# Interface changes in a minibinder against a polysaccharide deacetylase

The target was a polysaccharide deacetylase from Bacillales, possibly a single domain of it.

Target sequence: MIIHNLSPNKKSVTLTFDDGPSKVLPQLLDILKHHEVQATFFWQSRLLYAARPWRRVLDDGHVIGTHSFKHRNLLQLSYEEQYEDIQKSVTHIESTTGTPIIYFRPPFGNFNADTVKAANALGLTTIMWRIASMDWELKNNPDQIIQYVVDNLEDGAIILLHELEQTVTILPQLIQAIKKQGYHFSVLQNKK

Starting binder: MTEVEKMFRRYALNEEGFSEEQFRRILREYKREYGEKVDPRRFFKFLNKAWARYLEEFDRALQ

All structures and binding outcomes here were computed, and none came from an assay.

## The two contact helices and the target's acidic residues

The first step changed binder arginine 10 to isoleucine, asparagine 48 to phenylalanine and leucine 55 to methionine. Arg10 had formed a salt bridge with target Glu137, Asn48 had hydrogen-bonded to target Arg130 and Ala132, and Leu55 had rested against target His4, Phe111 and Met128. The predicted effect was strongly negative. No reliable pose emerged, and no single replacement could be blamed.

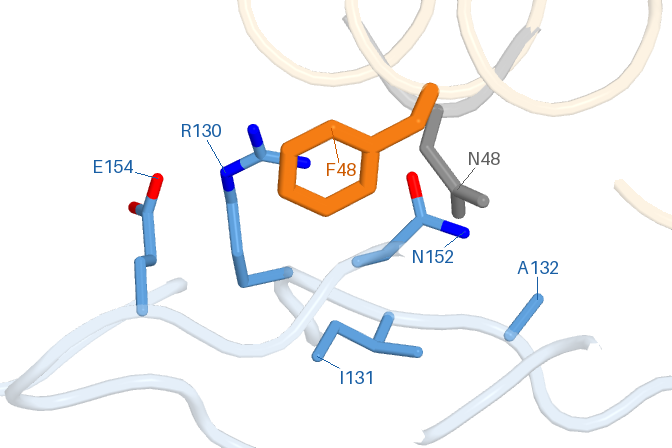
Asparagine 48 (old side chain, gray) to phenylalanine (new, orange), overlaid on the earlier pose beside target Arg130, Ala132 and Asn152 (blue). The close-ups each come from a single predicted structure, whose polar contacts are dashed; the discussion ignores those that don't recur across predictions.

Again from the start, binder glutamate 16 went to glutamine and arginine 41 to alanine. Glu16 had contacted target Phe108, Trp136 and His162, close to the like-charged Asp18 and Asp19. Arg41 had touched target Gln147 and paired with Asp151. This was expected to reduce affinity. Gln16 met target Trp129, while Ala41 held no steady contact, so the lost salt bridge may have outweighed any relief from repulsion.

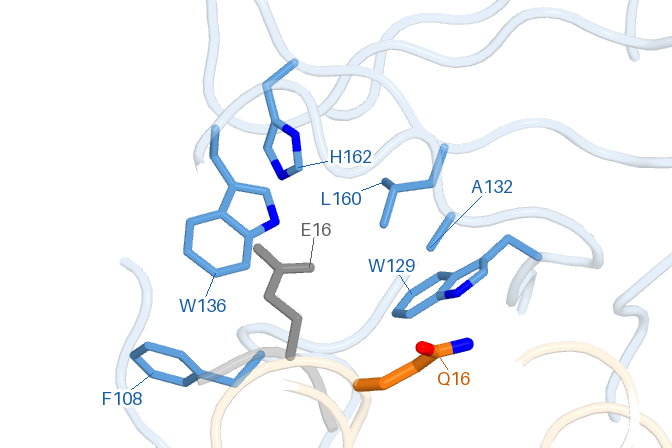
Glutamate 16 to glutamine, with target Phe108, Trp129, Trp136 and His162.

Binder glutamate 20, which had no lasting target contact, was changed to serine. The predicted effect was neutral, and the start remained the running best. In a shifted pose, Ser20 reached target Phe108, Trp129 and Trp136, but links to target Glu137 and Arg130 broke, perhaps cancelling the gain.

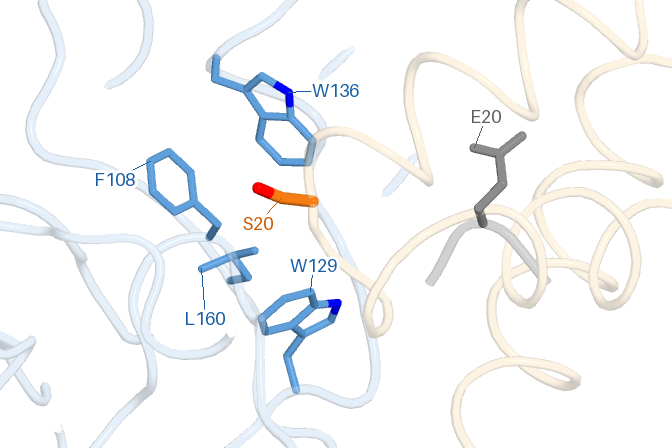
Glutamate 20 to serine, with the old binder overlaid on the new pose near target Phe108, Trp129 and Trp136.

## Helix 3, from target Tyr148 to Ile2

The next step took binder proline 40 to tryptophan and arginine 41 to asparagine. Pro40 had grazed target Tyr148, beside Arg41's bridge to target Asp151. The pair was expected to reduce affinity sharply. The binder could not be placed with confidence, plausibly in part because that bridge was gone.

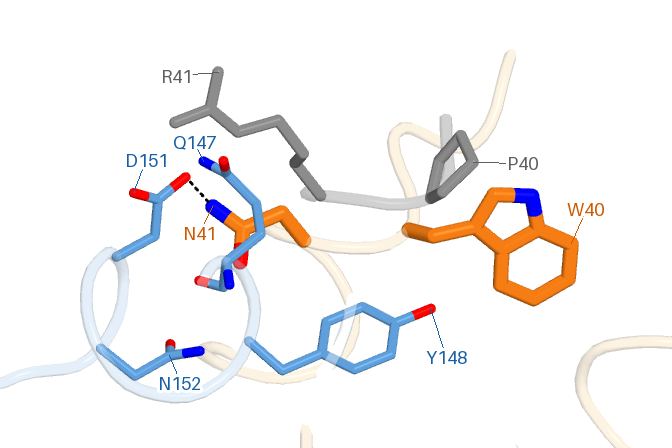
Proline 40 to tryptophan and arginine 41 to asparagine, with target Gln147, Tyr148 and Asp151.

Binder proline 40 to tryptophan was then combined with tryptophan 51 to phenylalanine. Trp51 had lain against target Met128 and Trp129, hydrogen-bonding to the latter's backbone. Predicted affinity hardly moved, and neither replacement was kept. Phe51 preserved the packing without the bond, which therefore seemed dispensable. Trp40 found no stable partner but was tolerated, pointing to Arg41's removal as the previous step's problem.

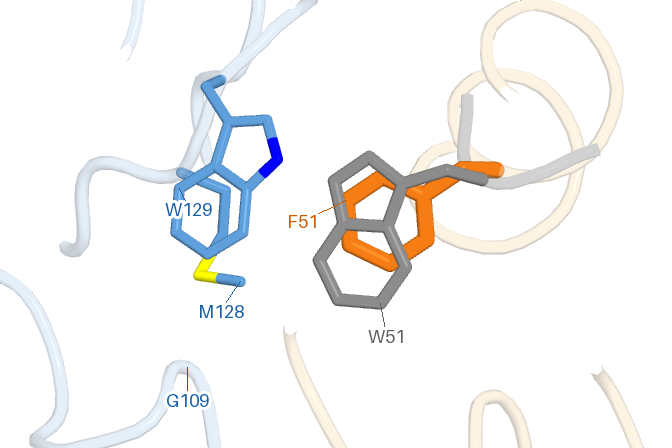
Tryptophan 51 to phenylalanine, with target Met128 and Trp129.

Another step changed binder phenylalanine 44 to isoleucine, leucine 47 to glutamate and leucine 55 to phenylalanine. Phe44 had covered target Met134 and Tyr148, Leu47 had brushed Met134, and Leu55 had sat among target His4, Phe111 and Met128. The predicted effect was severely negative, with no dependable pose. A charge near a nonpolar surface, or crowding at position 55, may have been responsible.

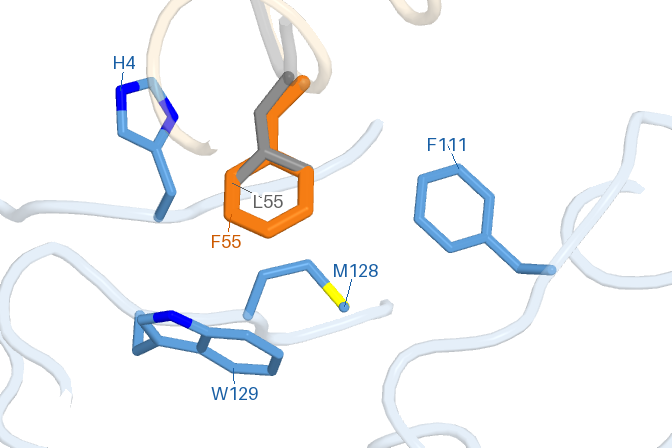
Leucine 55 to phenylalanine, with target His4, Phe111 and Met128.

Binder phenylalanine 44 to isoleucine recurred with glutamate 15 to leucine and aspartate 59 to arginine. Glu15 had touched target Phe108, and Asp59 target Met1 and Ile2. Affinity was expected to stay about level, so the running best stood. The pose shifted and Leu15 only skimmed target Asn110, but Ile44 retained both packing partners and Arg59 still bonded to the Ile2 backbone. Position 44 apparently needed no aromatic ring.

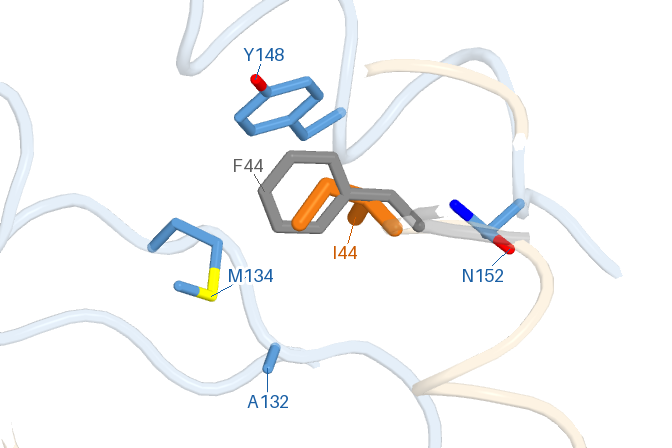
Phenylalanine 44 to isoleucine, with target Met134 and Tyr148.

## The end of helix 1, near target Asp18 and Trp136

Binder glutamate 16 went to asparagine and aspartate 59 to serine. These acids had lain by target Asp18 and Asp19, and by target Met1 and Ile2, respectively. The predicted effect was positive, giving a new running best. In the altered pose, Asn16 lightly touched target Leu75 and Phe111, Ser59 grazed Ile2, and binder Arg10 lost its salt bridge. Less repulsion may have helped, though binder Glu20 now approached Asp18, so the contacts explained little.

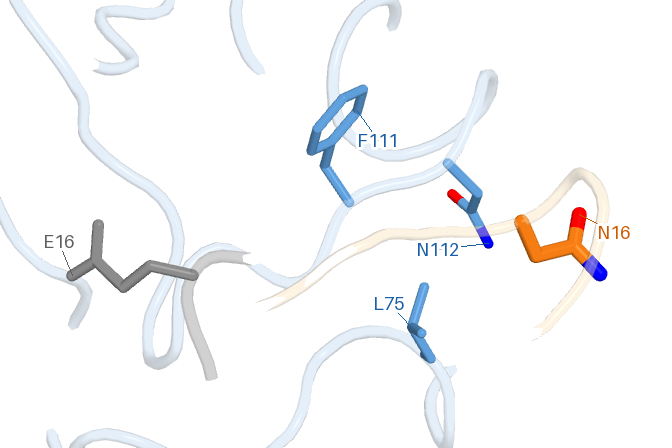
Glutamate 16 to asparagine, with the old binder overlaid on the new pose near target Leu75 and Phe111.

On that binder, both lightly engaged positions changed, asparagine 16 to phenylalanine and serine 59 to aspartate, along with phenylalanine 44 to glutamine. Phe44 had been against target Ala132, Met134 and Tyr148. The combination was expected to enhance affinity and was carried forward.

With another pose shift, Phe16 settled among target Trp129, Ala132, Met134 and Trp136, a nonpolar surface that probably suited a ring. Gln44 hydrogen-bonded to target Asn152 and the Ala132 and Tyr148 backbones, while binder Asp59 and Arg10 regained their bonds. The credit could not be divided.

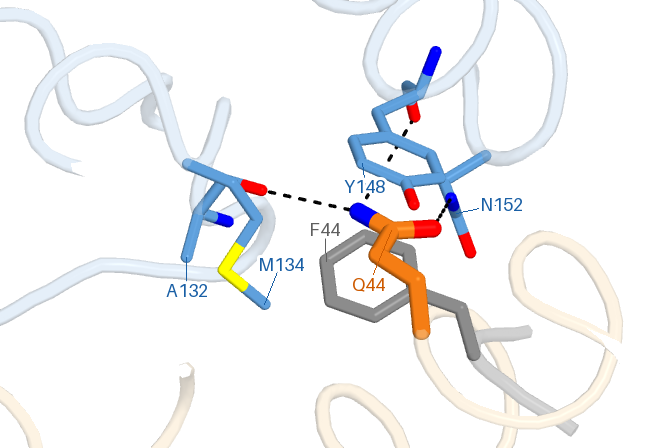
Phenylalanine 44 to glutamine, with target Ala132, Met134, Tyr148 and Asn152.

Next, binder phenylalanine 16 went to methionine and leucine 62 to phenylalanine. Phe16 had occupied that nonpolar patch, and Leu62 had met target Ala113 and Val116. The predicted effect was negative. Phe62 kept those neighbours and added target Lys117, whereas Met16 merely brushed target Phe108 and Gly109, suggesting that lost ring packing was the cost.

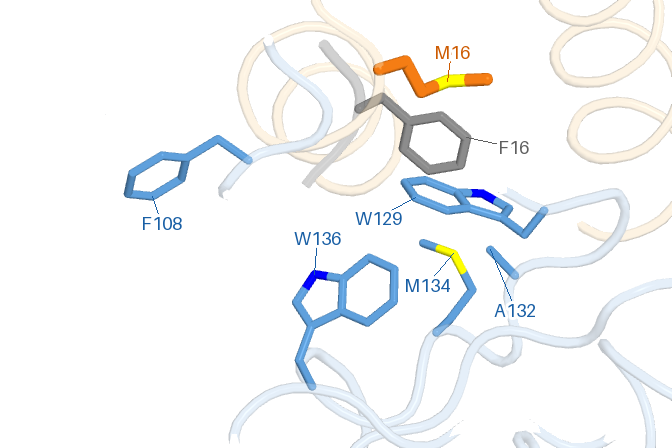
Phenylalanine 16 to methionine, with target Trp129, Ala132, Met134 and Trp136.

## Around target Trp129, Met134 and Phe111

Binder tryptophan 51, still against target Met128 and Trp129, was changed alone to histidine. This was expected to enhance affinity, and the variant became the running best. His51 touched only Trp129, but binder Met7, Phe8 and Tyr11 gained contacts with target Glu137 or Met134, even as binder Phe16 lost some. The smaller ring may have let helix 1 settle more favorably.

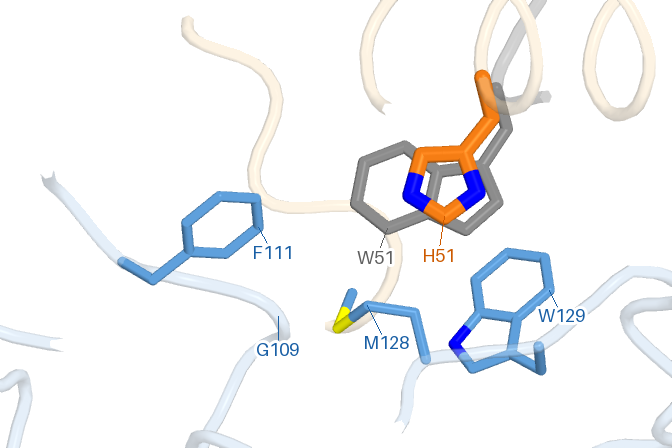
Tryptophan 51 to histidine, with target Phe111, Met128 and Trp129.

The following step changed binder tyrosine 54 to methionine and glutamate 56 to leucine. Tyr54 had skimmed target Phe111, and Glu56 had hydrogen-bonded to target His4. A negative effect was predicted. Met54 stayed peripheral, and Leu56 touched His4 without bonding. That loss, or the disappearance of the recent helix 1 contacts, could have accounted for it.

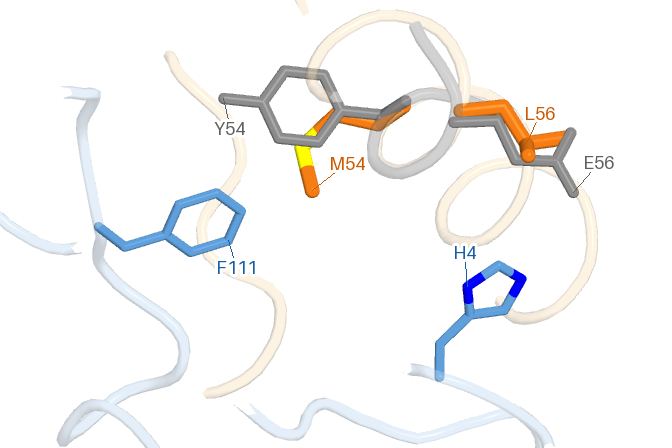
Tyrosine 54 to methionine and glutamate 56 to leucine, with target His4 and Phe111.

Binder alanine 12 then went to methionine and glutamine 44 to isoleucine. Ala12 had lacked a steady partner, while Gln44 had bonded to target Ala132 and Asn152 and leaned on Met134 and Tyr148. The predicted effect was positive, and both were kept. Met12 remained unengaged, Ile44 retained the packing, and binder Glu15 gained contacts with target Gly109 and Trp129. Isoleucine may have been cheaper to bury than an amide, though its contribution was not isolated.

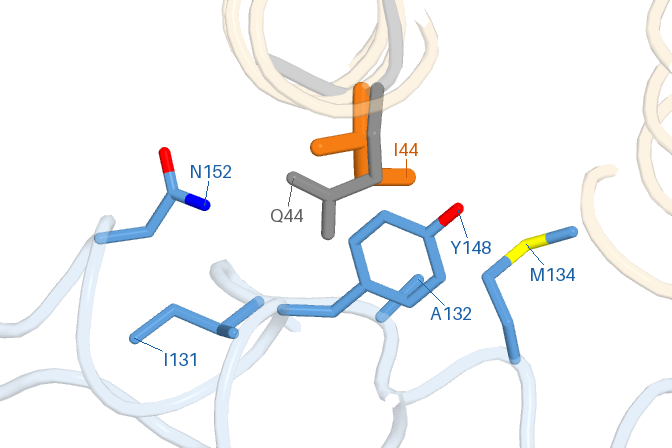
Glutamine 44 to isoleucine, with target Ala132, Met134, Tyr148 and Asn152.

A further step took binder arginine 10 to glutamine and phenylalanine 58 to leucine. Arg10 had paired with target Glu137, and Phe58 had spanned target Ile2, Phe111 and Asn112. These replacements were expected to reduce affinity. Gln10 scarcely reached Glu137 and Leu58 held only Phe111, so either lost charge or lost bulk could have mattered.

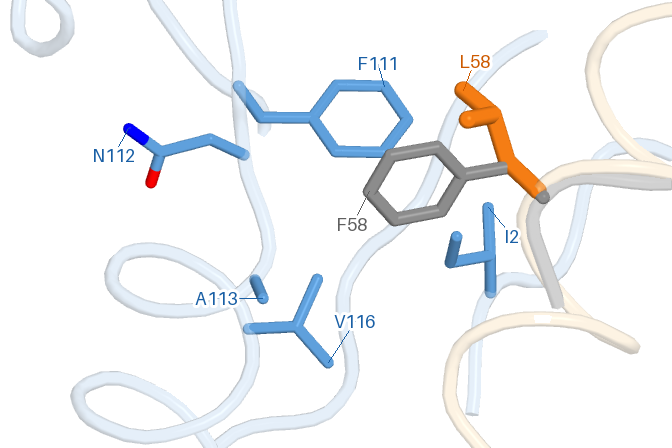
Phenylalanine 58 to leucine, with target Ile2, Phe111 and Asn112.

Binder histidine 51, resting on target Trp129, was changed to aspartate. The predicted effect was strongly negative, and no trustworthy pose remained. A short carboxylate probably made a poor partner for the indole and was costly to strip of water.

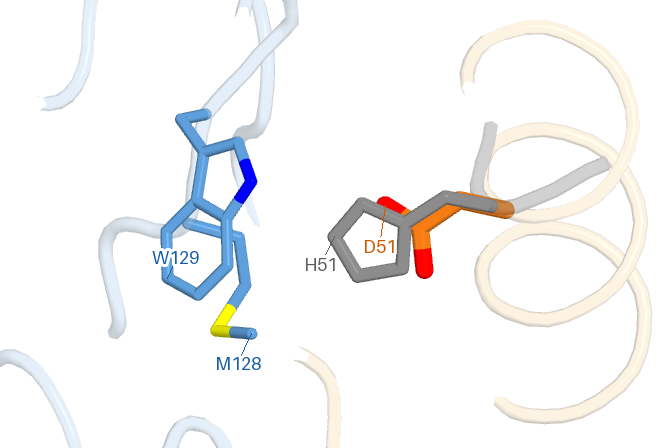
Histidine 51 to aspartate, with target Met128 and Trp129.

## The whole interface

The overall best carried Met12, Phe16, Ile44 and His51 as its replacements. Its interface was confidently modelled, and its predicted binding was far better than the start's.

Final binder: MTEVEKMFRRYMLNEFGFSEEQFRRILREYKREYGEKVDPRRFIKFLNKAHARYLEEFDRALQ

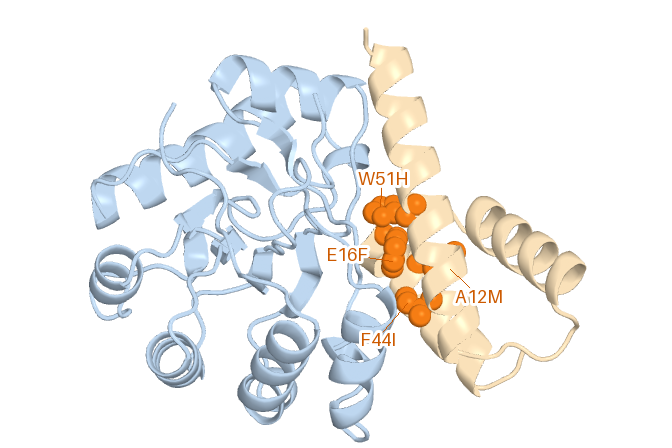
The final complex, with the target pale blue, the binder pale orange and side chains differing from the start as orange spheres.

The predictions favored phenylalanine at binder position 16 against target Trp129 and Ala132, isoleucine at 44 against target Met134 and Tyr148, and a ring at 51, preferably histidine, against Trp129. Only that last preference was established by single replacements.

Combined replacements supported keeping binder Leu55 and Phe58 for nonpolar packing around target Phe111, binder Asn48 and Glu56 as polar partners, and binder Arg41 opposite target Asp151. Binder Arg10 also seemed worth keeping, although its bridge to target Glu137 sometimes vanished without a net penalty. The predictions disfavored aspartate at 51 and, less certainly, an acid at 47 or phenylalanine at 48 or 55.